# Tuning a nanobody against a DUF488 protein

The target is a DUF488 domain-containing protein from Thermodesulfobacteriota, possibly a single domain of it. The binder is a 118-residue nanobody.

Target sequence: MSIENSFFSSKAPKERKVCIAKWHRNWSGPRAERFAPSDPNAVDWKAAYRKELESRFPTPSSLRLYLQEIEKRTPDPILCCFELNPEECHRRVLAAFIKENINLDVPEWNGRRHDGQFSLLP

Starting nanobody: QVQLQESGGGLVQAGGSLRLSCAGSGRTSDIASMAWFRQAPGKEREFVSSIIFSDSFTVYRDSVKGRFTIARDNAANAVYLQMNSLKPEDTAVYYCAAILEDEVYLYWGQGTQVTVSS

In silico complex, binder last:
């Protein structure tokens, strides 16, 4: 299972993008609504979103089941929100939650720009 | 719509073993995952282990890895928890829980007491 994070306007392949934002009303692609925060603008939004995730996914297996559901519809999904800076986005809270519960790394998509060129190798 | 019944709890000496079982009744054909939780006196209920029925994917709390094994029973909608090398800190009420397909709701059993004496 390969899952990455990005933002909507990134150069990541559009067919792999999965919306995790509540308010992207014009998004016609796949959505992972259970990952969308109810109130992304709350003052303590990181802690509030973390508690939301814990409530929505009461066991590690429930989280993995949902990720498997997402991957069936969108192979190698890239979970996207609006913010360019991942530290300002709930996607980093989600990545930490996934790592803690099922030990799966969810890195930022980077296009494999290791030497300034796109690499076709793993 | 799903009822869960735990069994197999009891008193055991440290280093000993117990096997807990959880049997489901009712709408059991839709169970996607089953789990074990435990709650010691004065503490919050904590996750112990879970299994996904479709692929047998298992998760264990770090403190029980290598000592506890979750497995699906031959009855298909039941699980057991084999607990080996038990320690006094494993003393708790153990609860079975289930998640049905396309639901986020946990169905809970009544709990079974496990007491590990030193």
């Amino acid at each position: 299972m390969s899952i990455e994070n990005s933002f909507f306007s990134s150069k990541a392949p559009k067919e792999r993008k999965v919306c995790i934002a509540k308010w992207h009303r014009n998004w016609s692609g796949p959505r992972a609504e259970r990952f969308a925060p109810s109130d992304p603008n709350a003052v303590d939004w990181k802690a509030a979103y973390r508690k939301e995730l814990e409530s929505r996914f009461p066991t590690p297996s429930s989280l993995r089941l949902y990720l498997q559901e997402i991957e069936k519809r969108t192979p190698d999904p890239i979970l996207c929100c609006f913010e360019l800076n991942p530290e300002e986005c709930h996607r980093r809270v989600l990545a930490a939650f996934i790592k803690e519960n099922i030990n799966l790394d969810v890195p930022e998509w980077n296009g494999r720009r290791h030497d300034g060129q796109f690499s076709l190798l793993p | 719509q799903v009822q869960l019944q735990e069994s197999g709890g009891g008193l055991v000496q440290a280093g000993g073993s117990l096997r807990l079982s959880c049997a489901g009744s009712g709408r059991t054909s839709d169970i996607a995952s089953m789990a074990w939780f435990r709650q010691a006196p004065g503490k919050e209920r904590e996750f112990v282990s879970s299994i996904i029925f479709s692929d047998s994917f298992t998760v264990y709390r770090d403190s029980v890895k290598g000592r506890f094994t979750i497995a699906r029973d031959n009855a298909a909608n039941a699980v057991y928890l084999q607990m080996n090398s038990l320690k006094p800190e494993d003393t708790a009420v153990y609860y079975c829980a289930a998640i049905l397909e396309d639901e986020v709701y946990l169905y809970w059993g009544q709990g079974t007491q496990v007491t590990v004496s030193s």

The site centers on target loop residues P58 and T59 and the helix carrying P60, S61, S62, R64, L65 and Q68. R34, N101 and I102, also in helices, complete it. Both chains are numbered sequentially, without an antibody numbering scheme. All structures and effects on binding here are computed predictions, not measurements. Each step makes one replacement in the running best, initially the starting nanobody.

## Step 1: S33P

Binder S33, in CDR1, only grazes target S61 and L65. With proline here the design ranks far lower, and no reliable complex is predicted. Proline restricts the backbone and removes a hydroxyl, either of which may matter.

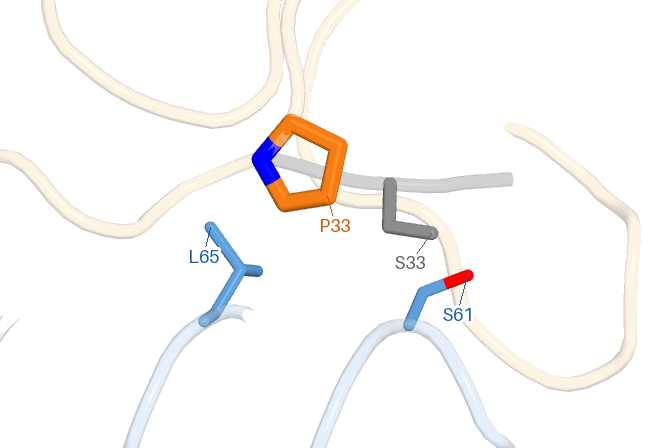
S33P beside target S61 and L65, with the old side chain gray, the new one orange and target residues blue. Here and below, any dashes link polar atoms that lie close in one sampled model; the discussion ignores those that don't recur across predictions.

## Step 2: V59L

In CDR2, V59 rests against target P60. Predicted binding is much weaker with leucine, and the nanobody cannot be placed with confidence. The longer side chain may not fit the space beside the proline ring.

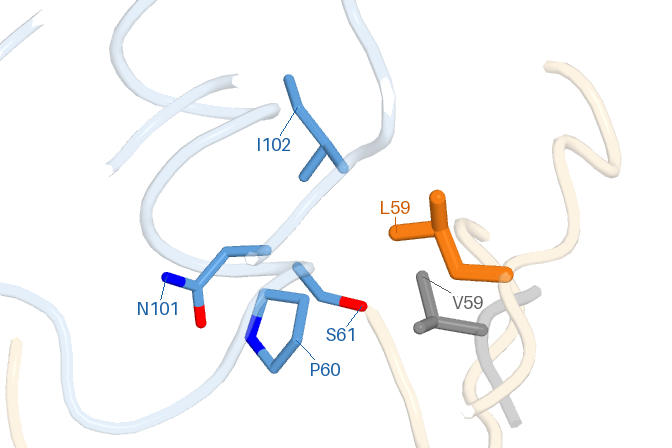
V59L with target P60, S61, N101 and I102.

## Step 3: F57W

F57, also in CDR2, lies against target R64. Tryptophan is computed to be favorable and enters the running best. It keeps the R64 contact and adds target P60 and I102, so its larger ring probably helps by bridging two helices.

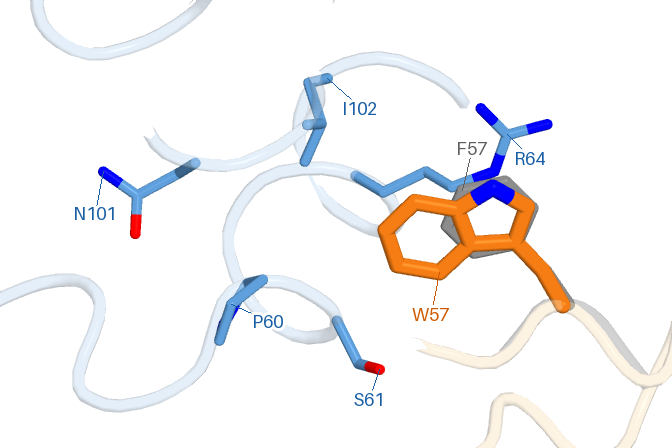
F57W with target P60, S61, R64, N101 and I102.

## Step 4: I52V

CDR2 residue I52 packs against target S61, R64 and L65. The valine variant ranks lower and is set aside. It still meets S61 and L65 but loses R64, and binder D55 loses its hydrogen bond to target Q68. Valine seems too short to span this patch.

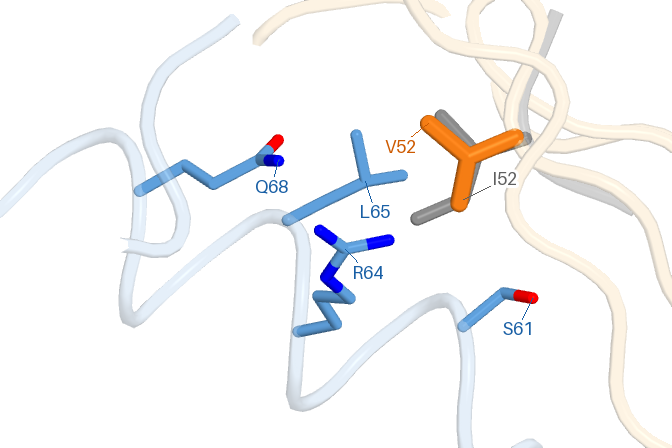
I52V with target S61, R64, L65 and Q68.

## Step 5: W57Y

W57 covers target P60, R64 and I102. Tyrosine weakens predicted binding, so tryptophan stays. Y57 keeps R64 and hydrogen bonds to the backbone of I102, but gives up the packing on P60 and I102. Broad ring contact appears to be worth more than that bond.

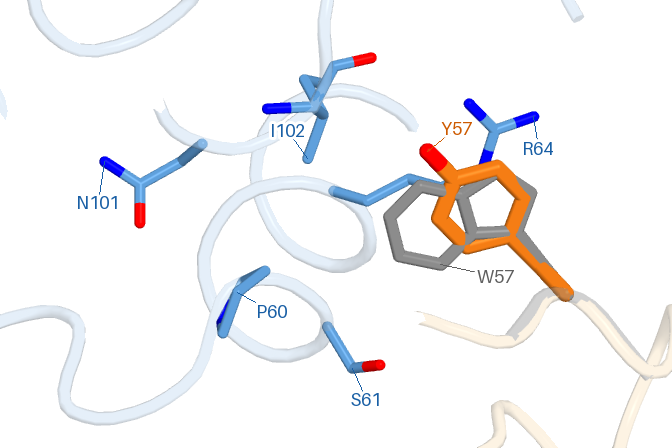
W57Y with target P60, S61, R64, N101 and I102.

## Step 6: I52Q

Glutamine replaces the isoleucine lying across target S61, R64 and L65. The design ranks higher and becomes the running best. Q52 hydrogen bonds to R64 and Q68 while still packing on L65. Elsewhere, binder S33 gains a hydrogen bond to S61, and D55 loses its bond to Q68. Glutamine likely suits this mixed surface because it has the reach valine lacks, plus a polar tip.

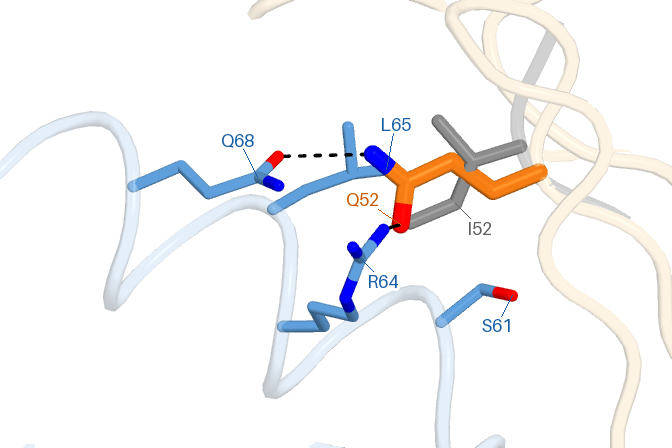
I52Q with target S61, R64, L65 and Q68.

## Step 7: L106N

L106, in CDR3, sits against target P58. Asparagine is computed to be strongly unfavorable, leaving no dependable binding arrangement. A polar amide is probably a poor substitute for leucine against a nonpolar proline ring.

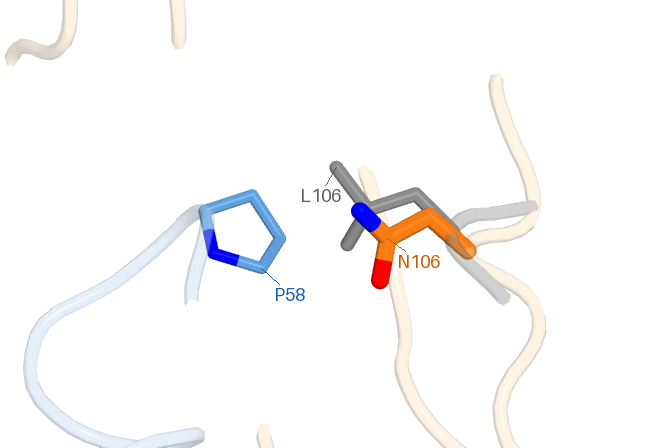
L106N, overlaid on the earlier design's pose, with target P58.

## Step 8: L106S

The same leucine, in contact with target P58, now becomes serine. This variant ranks far below the running best, and its placement is uncertain. Together, the two polar replacements suggest that the position needs hydrophobic bulk.

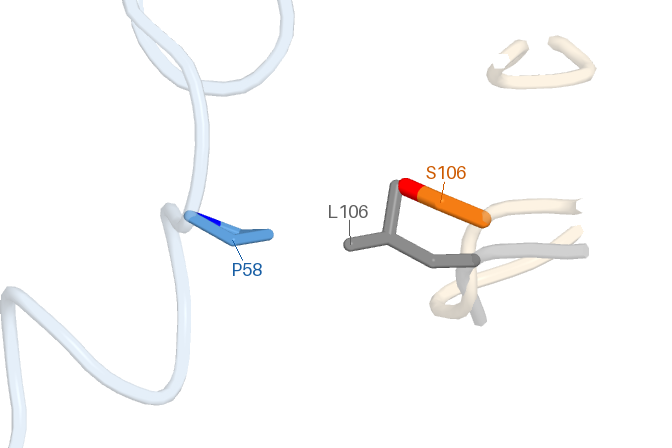
L106S with target P58.

## Step 9: S50G

S50, in CDR2, makes only slight contact with target P60 and S61 in the running best. Glycine gives much weaker predicted binding and no trustworthy complex. Such light contacts hardly explain the drop, though losing a polar group or loosening the backbone could contribute.

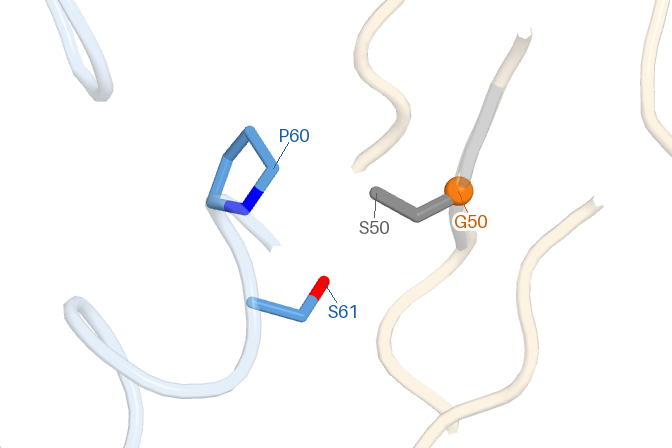
S50G, overlaid on the earlier design's pose, with target P60 and S61.

## Step 10: S33T

Binder S33 now hydrogen bonds to target S61. Threonine ranks far lower, despite retaining a hydroxyl. T33 packs against S61 and L65 without that bond, while binder A32 loses target L65 and binder I99 loses target S62. The added methyl may push neighboring residues away. With the proline result, this suggests little tolerance for extra bulk.

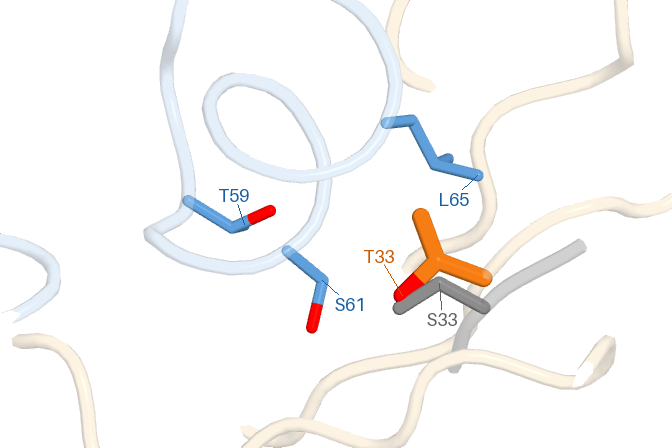
S33T with target T59, S61 and L65.

## Step 11: I99P

CDR3 residue I99 leans on target S62. The proline replacement is computed to be highly unfavorable, and no convincing complex emerges. Proline may both remove that packing and distort the base of CDR3.

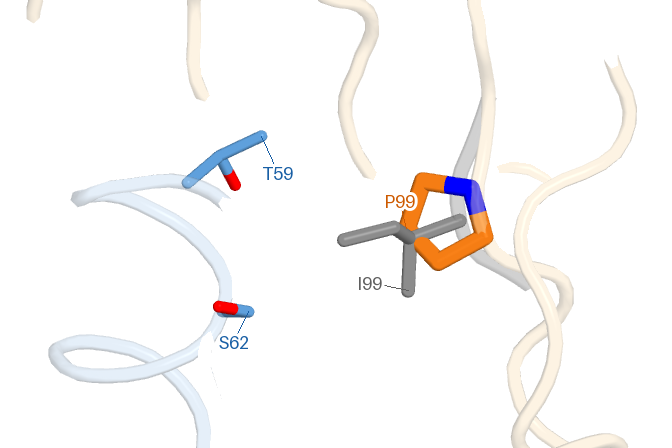
I99P, overlaid on the earlier design's pose, with target T59 and S62.

## Step 12: A35G

A35, in CDR1, just brushes target T59. Predicted binding is far weaker with glycine, and the nanobody's position is unresolved. The contact alone does not account for this; the methyl group may support the nanobody's own structure.

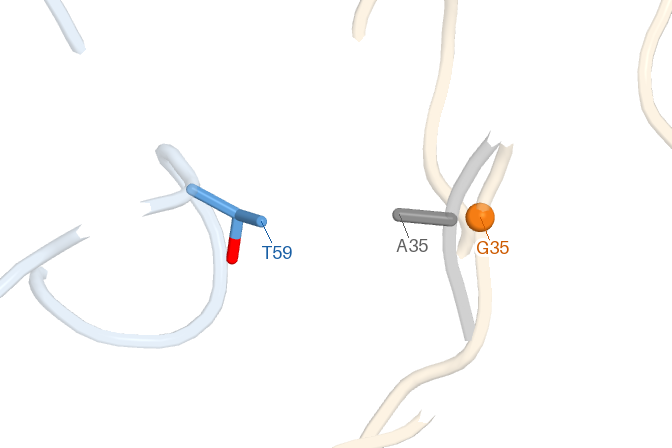
A35G, overlaid on the earlier design's pose, with target T59.

## Step 13: S50M

Methionine takes the place of S50, which lightly touches target P60 and S61. The design ranks much lower, with no reliable placement on the target. A long nonpolar side chain may crowd this spot, and like glycine it offers no polar group to S61.

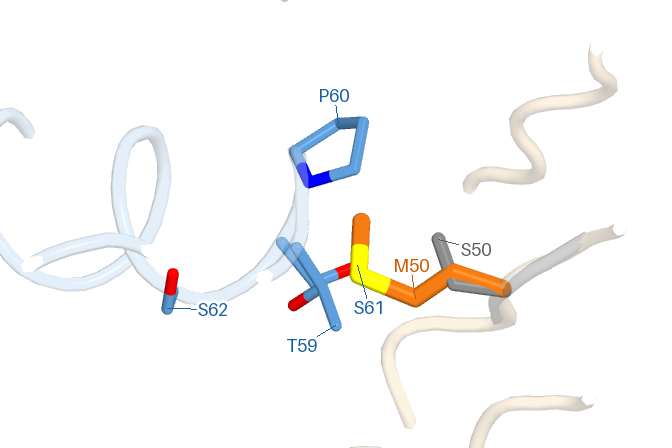
S50M, overlaid on the earlier design's pose, with target T59, P60, S61 and S62.

## Step 14: W57R

Arginine replaces the tryptophan spanning target P60, R64 and I102. The change is computed to be very unfavorable, and the binding arrangement becomes uncertain. It removes the aromatic surface and would put a positive charge near R64, both plausible causes.

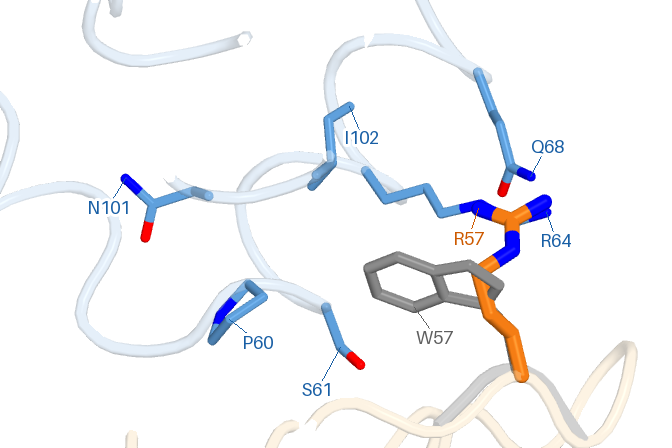
W57R, overlaid on the earlier design's pose, with target P60, S61, R64, Q68, N101 and I102.

## Step 15: S50D

S50, at the edge of contact with target P60 and S61, becomes aspartate. Predicted binding is stronger, and D50 joins the running best. It packs against both residues and hydrogen bonds to the side chain and backbone of S61. Binder S33 loses its bond to S61 and binder F47 its contact with T59, while a like-charge approach between binder D102 and target E69 disappears.

S61 lies near the start of a helix, where exposed backbone NH groups welcome a negative charge. Aspartate may cap that end, which neither glycine nor methionine can do with a side chain.

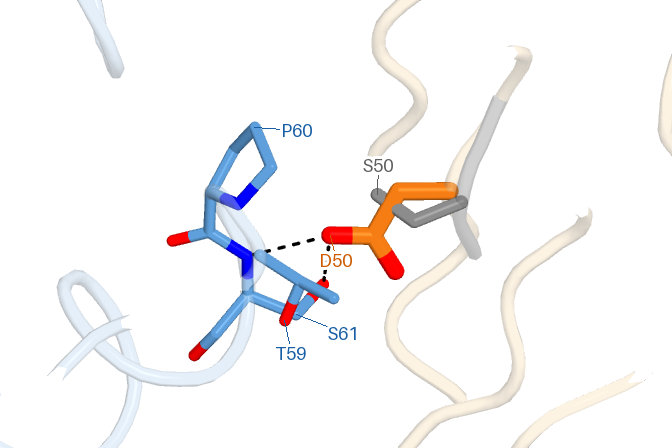
S50D with target T59, P60 and S61.

## Step 16: D55R

In the running best, CDR2 residue D55 forms a salt bridge with target R64. Arginine ranks lower, so aspartate is retained. R55 only skims R64 and Q68. The likely cost is exchanging an attractive charge pair for two positive charges.

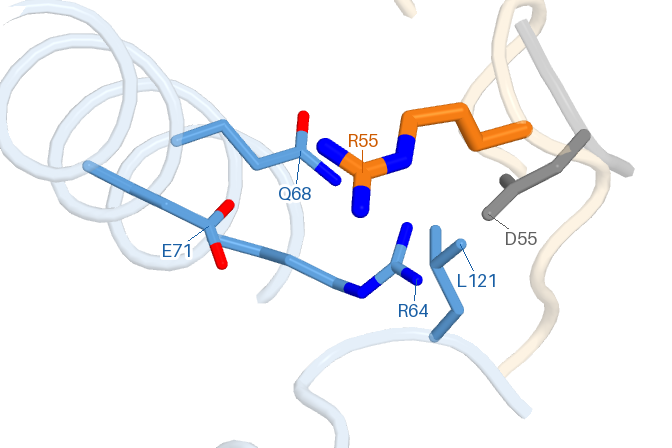
D55R with target R64, Q68, E71 and L121.

## What the target wants

The best design overall carries S50D+I52Q+F57W, all in CDR2. It ranks far higher than the starting nanobody, and its interface is predicted with moderate confidence.

Final nanobody: QVQLQESGGGLVQAGGSLRLSCAGSGRTSDIASMAWFRQAPGKEREFVSDIQFSDSWTVYRDSVKGRFTIARDNAANAVYLQMNSLKPEDTAVYYCAAILEDEVYLYWGQGTQVTVSS

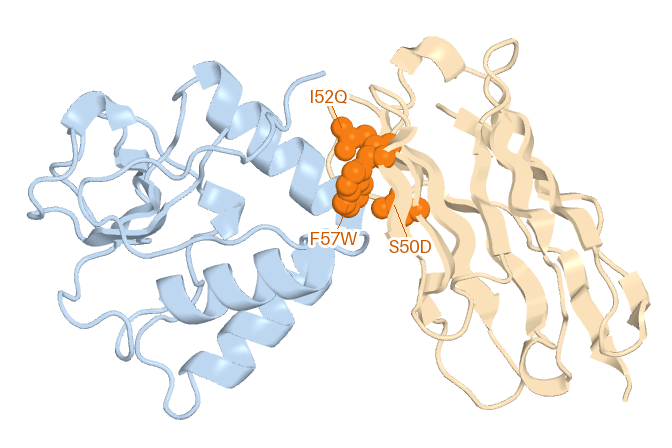
The final complex, with the target pale blue, the binder pale orange and side chains that differ from the start as orange spheres.

The predictions favor a CDR2 matched to the target helix running from P60 to Q68. Binder position 50 prefers a short acidic side chain that hydrogen bonds to S61. Position 52 prefers glutamine, reaching R64 and Q68 across L65. An acid at 55 pairs with R64, and a broad aromatic ring at 57 covers P60, R64 and I102.

Nonpolar binder side chains surround this core: V59 on target P60, I99 on S62 and L106 on P58, each preferred to the replacements tried. Binder A32 on L65, V104 on R34, and the framework residues F37 on T59 and F47 on P60 also make contact, but their preferences are untested.

The predictions argue against positive charge facing R64, short polar side chains at 106, valine at 52, and greater bulk at 33 or 59. They also disfavor proline at 33 or 99, glycine at 35 or 50, and methionine at 50. Even a residue that makes little contact with this target can be costly to replace.